# Changes to a minibinder against a Methanobrevibacter UspA domain

The target is a UspA domain-containing protein from Methanobrevibacter, possibly one domain of it.

Target sequence: MFENIMVPSDGSEYSYLAVETAFEIAKKFNSKVTAVYVLDENTSFSYDDLEDEGNKILAKISEKGKKEGVMVIEHLITADPLRDMKIIAEKTQVDSIVINSLGKNRSENLKIGSIADRVIRTFDIPIVLVK

Starting binder: MEEEILAEVERPDGTAVGIKRVTLEDGRTVYRLFYRRDGDEIEAVLHNFNEADIDRLKRVLEAQ

Folding the sequences together gives this model.
């Protein structure tokens, strides 16, 4: 438990609370943090623009890890975030997930909320649900 | 609603991390992780944690 903690992040304040929580756990357990940005394969936005945004988000998380002594693994993955989150967790071999129950952005503000709901219903590994 | 702190570690910088048991008004119990800094508190619900997982989490926090 807590050897490899998955944290999906979309760059919102809500997802960053999940990152902070994961880092507090990781410092206590000497965990790896697997930070995942999911580029929604069904997006109407430019893939290049979202890829650039995702890489900036992941880099910020990795810089936090360097400052705090937490090993961070970055994954930018094009997928369906509702359908594929469990598969992503399985392929990255995480043993826990830290997520925020709410998420917001201008065009996808319910996506993290819908993702949290799907994770709660389908995951069997420990879930830390940040309010 | 009733809350019981199971473990809490306060660092010299004034931050704290801990686990509490919350007994809801309908009698159910849930476990929450909390992190406190400068009067602010972040809480997280611990889902899919069995009693052994909670005990392990307590021990790791108390060993700090």

The site comprises the target's C-terminal strand (Ile127 to Lys131), the residues leading into it, a helix face (Leu17 to Phe29), and Met1 and Phe2. The binder's fourth strand pairs with that target strand, while its third strand and helix cover the neighbouring surface.

All structures and binding outcomes here are computed, not measured. Each design modifies the current lead, initially the starting binder.

## p.Leu57Tyr and p.Gln64Asn

Leu57 in the binder's helix rests on target Phe29, and terminal Gln64 grazes target Lys28. Together, these changes make for a far worse predicted binder and are dropped. No reliable complex emerges, so the cause is uncertain; tyrosine's hydroxyl may suit this nonpolar patch poorly.

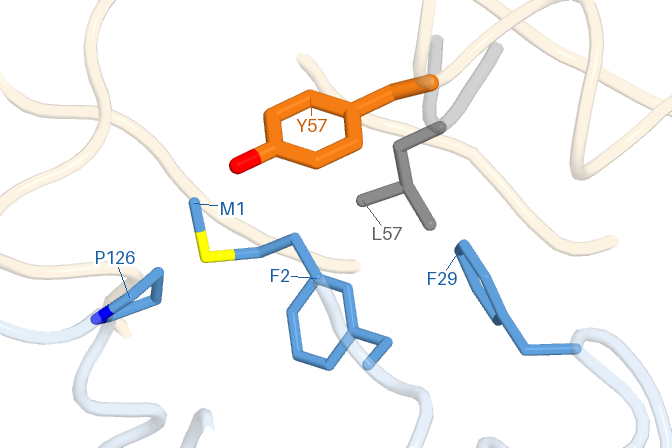
Binder p.Leu57Tyr near target Met1, Phe2 and Phe29, with the old side chain gray, the new one orange and target residues blue. Throughout, dashed lines are the polar contacts of just the one model drawn; the discussion ignores those that don't recur across predictions.

## p.Tyr35Leu

Tyr35, on the binder's third strand, lies against target Glu24. This variant is predicted to be a far stronger binder than the current lead, and replaces it. Leucine keeps that contact and adds target Thr21, suggesting that a smaller aliphatic group fits the helix better.

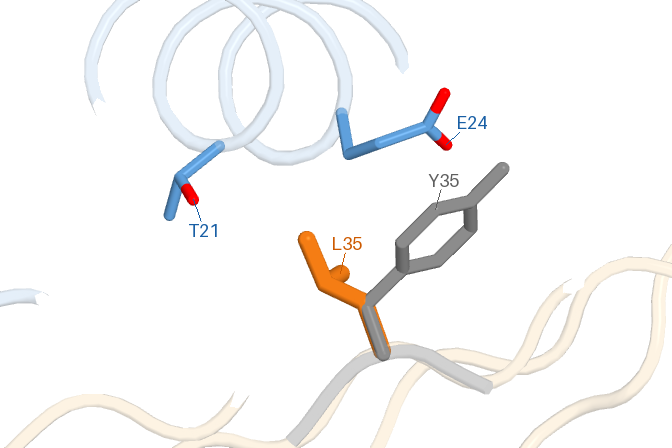
Binder p.Tyr35Leu beside target Thr21 and Glu24.

## p.Leu46Lys

Leu46, on the binder's fourth strand, touches target Val128. The computed binding call is a large loss, so leucine stays. The variant has no dependable placement, plausibly because burying a charge beside the paired strands is costly.

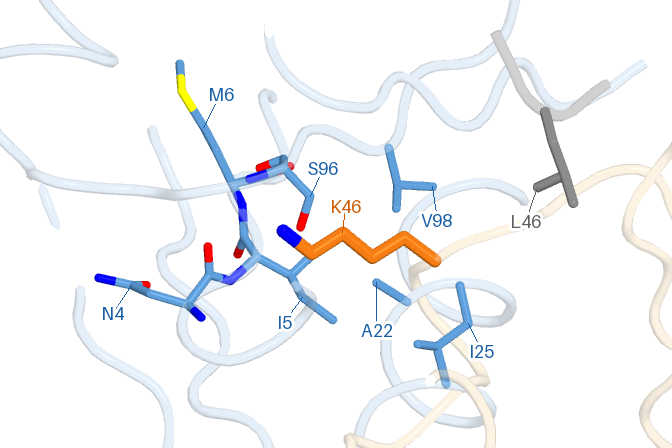
Binder p.Leu46Lys, overlaid on the earlier pose, near target Met6, Ala22 and Ile25.

## p.Leu33Glu and p.Ile42Leu

In the binder's sheet, Leu33 meets target Ile25 and Ile42 meets target Leu17. This design is expected to bind far more weakly than the current lead and is discarded. Its docking is unresolved. A carboxylate facing isoleucine is the likelier problem, though neither change is tested alone.

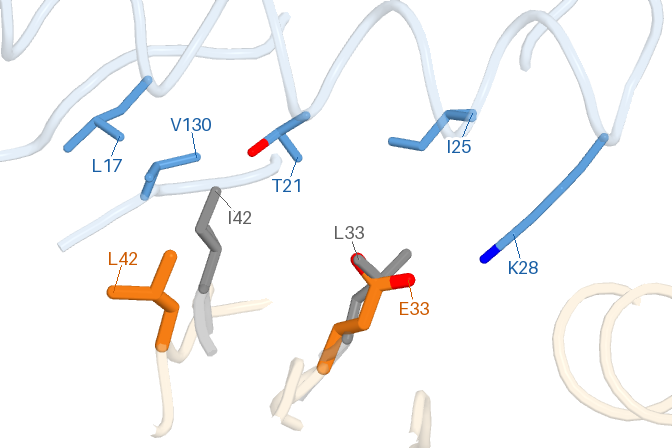
Binder p.Leu33Glu and p.Ile42Leu near target Leu17, Thr21 and Ile25.

## p.His47Asp and p.Arg56Glu

Binder His47, on the fourth strand, contacts target Ile120 and Ile127, while helical Arg56 touches target Met1. Predicted affinity holds about steady, and the current lead stands. Asp47 loses the side-chain packing but retains a backbone hydrogen bond to target Ile127, and Glu56 still reaches target Met1. Those surviving contacts may suffice.

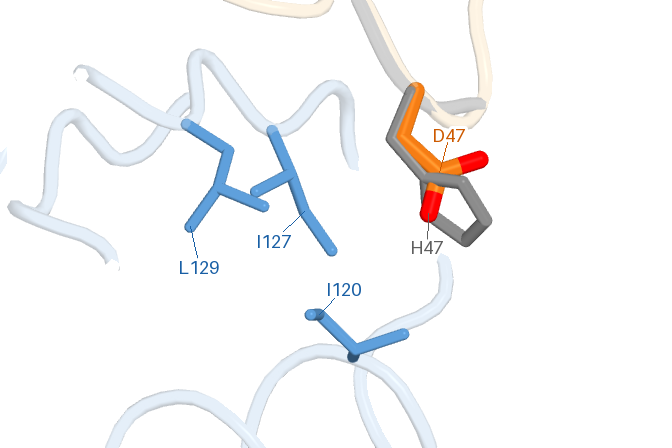
Binder p.His47Asp beside target Ile120, Ile127 and Leu129.

## p.Glu43Arg and p.Asn48His

Binder Glu43, on the fourth strand, makes a backbone hydrogen bond and salt bridge with target Lys131. Asn48, in the following loop, bonds to the target backbone at Phe123 and Ile125 and touches Asp124. The pair makes for a far worse binder in the prediction and is rejected.

Arg43 keeps only the backbone bond. His48 still bonds to target Phe123, but exchanges Asp124 and Ile125 for Ile127. Binder Leu35 and Leu57 also lose contacts, so the interface may shift.

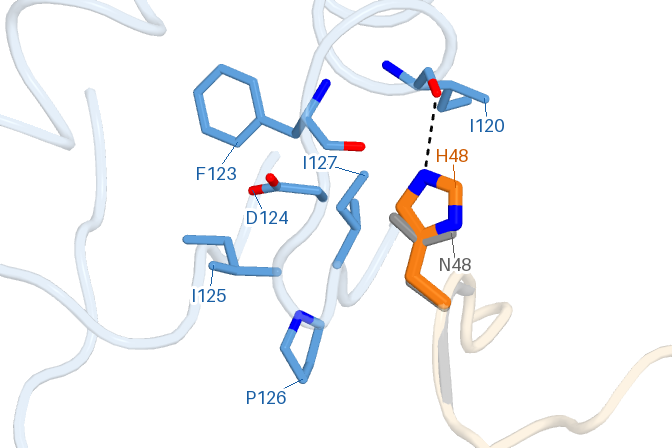
Binder p.Asn48His beside target Phe123 to Ile127.

## p.Val17Ile and p.His47Tyr

Val17, on the binder's second strand, touches target Lys28; binder His47 lies on target Ile120 and Ile127. This variant is modelled as a stronger binder than the current lead, and both changes carry forward.

Ile17 keeps its partner, while Tyr47 additionally reaches target Leu129. Binder Val45 and Asn48 gain packing against target Lys131 and Ile125, respectively. The larger ring probably covers the nonpolar surface better, although this design cannot apportion credit.

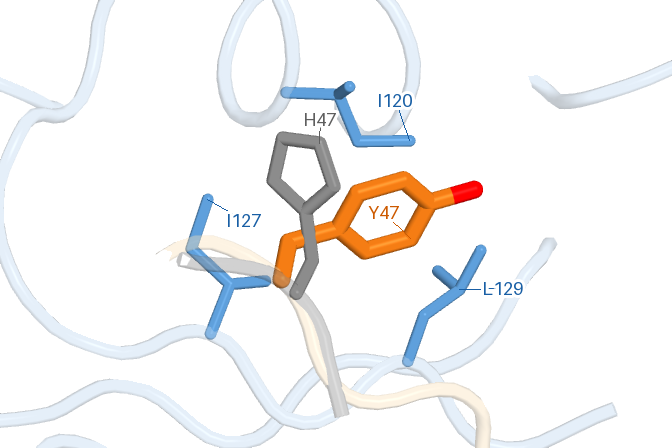
Binder p.His47Tyr beside target Ile120, Ile127 and Leu129.

## p.Phe49Trp and p.Val60Glu

Binder loop residue Phe49 nestles among target Met1, Phe2, Pro126 and Val128, and helical Val60 meets target Phe29. The computed call is a loss, so neither change stays.

Trp49 trades target Val128 for a hydrogen bond to the Ile127 backbone. Glu60 remains on target Phe29, and binder Asn48 stops packing against target Ile125. An oversized ring or a charge beside phenylalanine could be responsible.

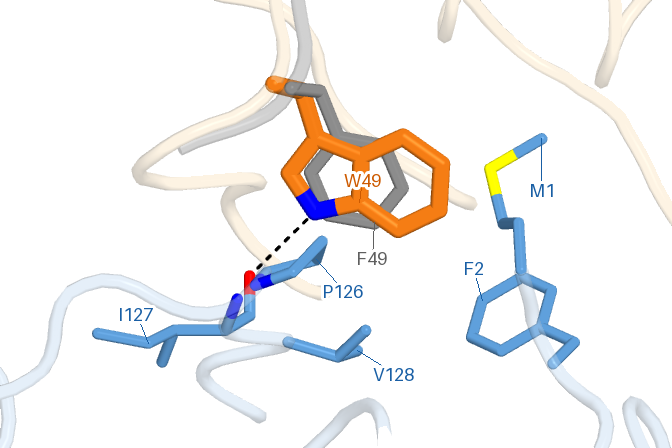
Binder p.Phe49Trp among target Met1, Phe2 and Pro126 to Val128.

## p.Leu24Tyr and p.Leu57Phe

Leu24, on the binder's second strand, has no consistent target contact; binder Leu57 now touches target Met1, Phe2 and Phe29. This design is predicted to bind more strongly and becomes the current lead. Tyr24 still lacks a steady partner, while Phe57 contacts target Phe2 and Phe29. Aromatic packing is the likely benefit, though Tyr24 could contribute indirectly.

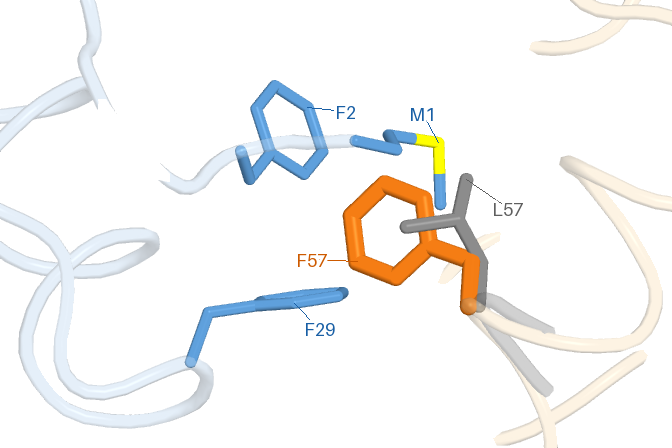
Binder p.Leu57Phe near target Met1, Phe2 and Phe29.

## p.Phe57Gln

Binder Phe57 sits against target Phe2 and Phe29. With glutamine, modelled affinity declines sharply, so phenylalanine stays. Gln57 reaches both rings, but a polar amide is presumably a poor partner for them. Binder Ile17 also loses target Glu24, and binder Val60 loses target Lys28.

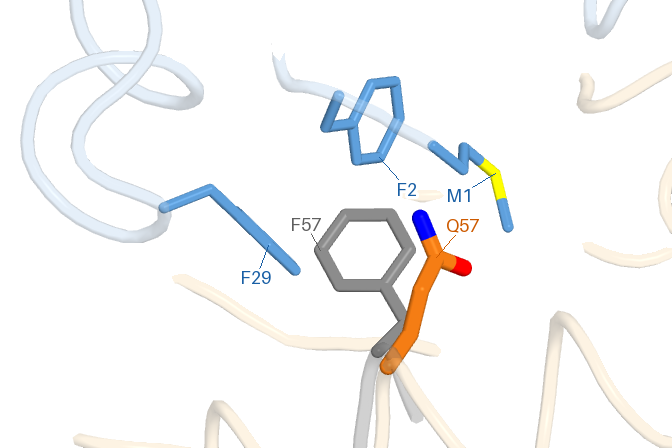
Binder p.Phe57Gln near target Met1, Phe2 and Phe29.

## p.Ile17Val and p.Arg56Glu

Binder Ile17 now leans on target Glu24, and binder Arg56 on target Met1. These changes make for an essentially unchanged predicted binder and are not adopted. Val17 switches to target Lys28, while binder Glu56 and Phe57 both touch target Met1. The tolerated return to valine suggests that Tyr47 supplies most of the gain it shares with Ile17.

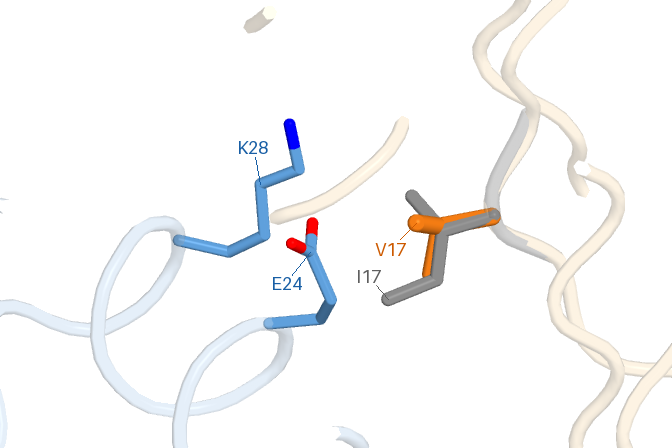
Binder p.Ile17Val beside target Glu24 and Lys28.

## p.Ile17Lys

Binder Ile17 offers target Glu24 a nonpolar contact. The lysine variant is expected to be a far weaker binder than the current lead and is set aside.

Lys17 forms a salt bridge with target Glu24 but approaches the like-charged Lys28. Binder Phe57 gains target Ile25, yet binder Leu35 and Gln64 lose their helix contacts. Repulsion and disturbed packing apparently outweigh the bridge.

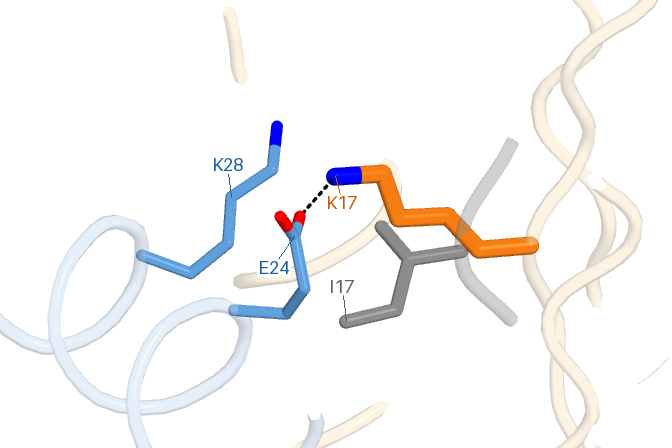
Binder p.Ile17Lys beside target Glu24 and Lys28.

## p.Ala44Arg and p.Phe57Leu

Ala44, on the binder's fourth strand, faces target Val130; binder Phe57 meets target Phe2 and Phe29. The predicted call is a large loss, and both changes are dropped.

Arg44 hydrogen-bonds to target Thr21 and contacts Val128 and Val130, while Leu57 retains only target Phe29. Binder Ile17 and Leu35 lose their helix contacts. Arginine may wedge the sheet away, compounding removal of the ring.

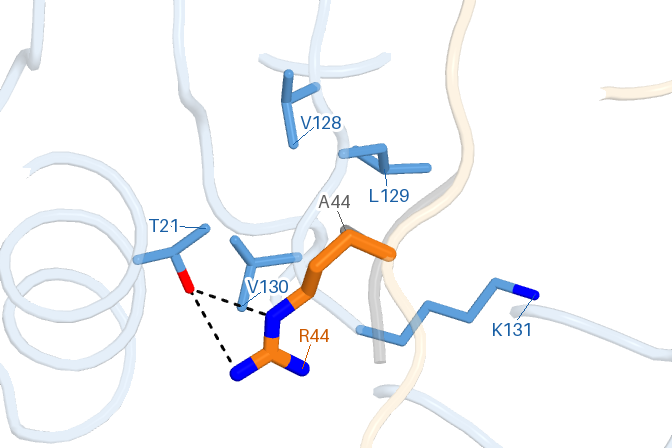
Binder p.Ala44Arg near target Thr21, Val128 and Val130.

## p.Glu43Met and p.Arg56Lys

Binder Glu43 pairs with target Lys131 through backbone and charge, and binder Arg56 touches target Met1. This design is computed to bind about as strongly as the current lead, which stays.

Met43 keeps the backbone bond and lies along target Lys131, which binder Arg32 no longer approaches. Lys56 maintains its predecessor's contact. The salt bridge seems dispensable, perhaps offset by packing and reduced repulsion.

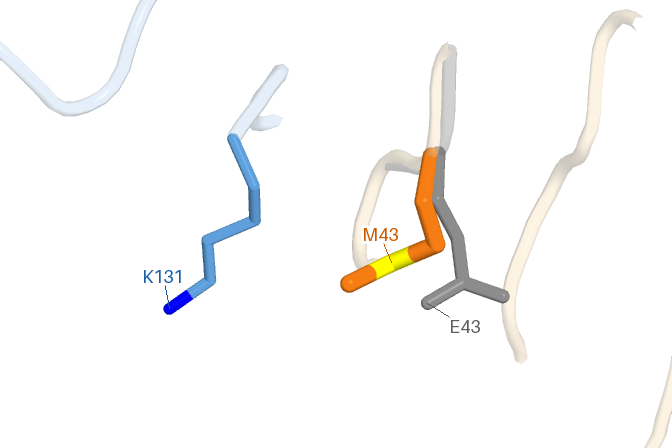
Binder p.Glu43Met beside target Lys131.

## p.Ala44Tyr and p.Leu46Phe

Binder Ala44 and Leu46 share one face of the pairing strand, touching target Val130 and Val128, respectively. Predicted affinity declines steeply, and neither change is kept. No trustworthy complex results; the added rings may leave too little room for strand pairing.

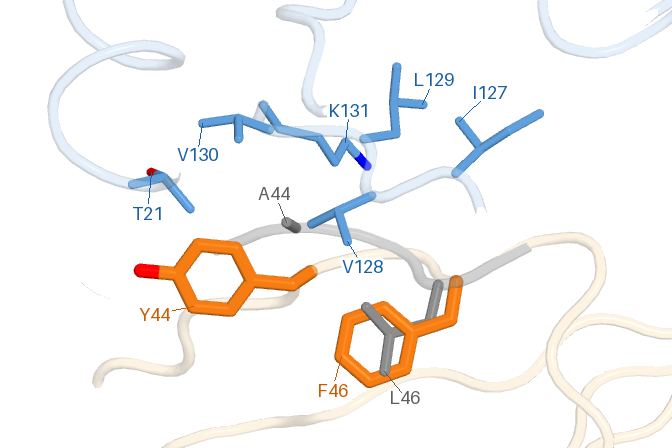
Binder p.Ala44Tyr and p.Leu46Phe near target Thr21, Val128 and Val130.

## p.Ile42Lys and p.Phe49Leu

Binder Ile42 covers target Leu17, and binder Phe49 contacts target Met1, Phe2, Pro126 and Val128. The combination makes for a far worse modelled binder and is discarded. Its placement is uncertain, so contacts offer no explanation. A charge beside leucine or an underfilled pocket is plausible.

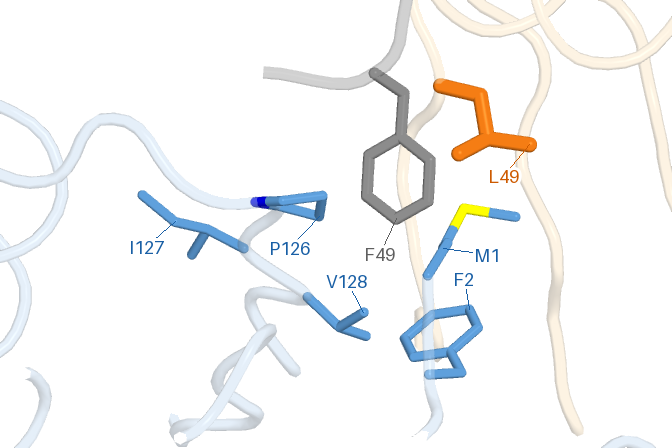
Binder p.Phe49Leu, overlaid on the earlier pose, among target Met1, Phe2, Pro126 and Val128.

## p.Val17Ile, p.Leu24Tyr, p.Tyr35Leu, p.His47Tyr and p.Leu57Phe

The best design carries these changes. Its interface is confidently modelled, and it is predicted to bind far better than the start.

Final binder: MEEEILAEVERPDGTAIGIKRVTYEDGRTVYRLFLRRDGDEIEAVLYNFNEADIDRFKRVLEAQ

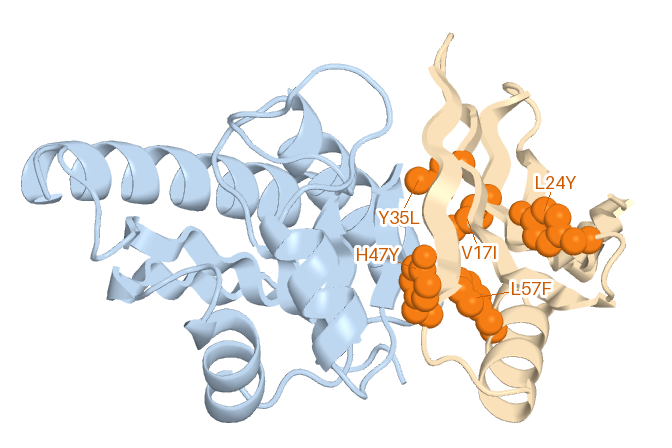
The whole complex, with the target pale blue, the binder pale orange and side chains differing from the start as orange spheres.

The predictions favor a binder whose residues 43, 45 and 47 pair through their backbones with target Lys131, Leu129 and Ile127, supported by well-sized nonpolar side chains. The clearest binder preferences are leucine at 35 against the target helix, leucine over lysine at 46, and phenylalanine at 57 against the target's aromatic rings. Tyrosine at 47 probably helps, and valine or isoleucine suits 17.

Paired changes argue, less directly, for keeping binder Leu33, Ile42, Phe49 and Val60 for packing, Ala44 for its small size, and Asn48 for its bonds to the target backbone. Binder position 56 tolerates either charge, and 43 accepts methionine. The predictions disfavor bulk at 44, polar or charged groups on the nonpolar patches facing 33, 46 and 57, and lysine at 17 beside target Lys28, even when it offers a salt bridge.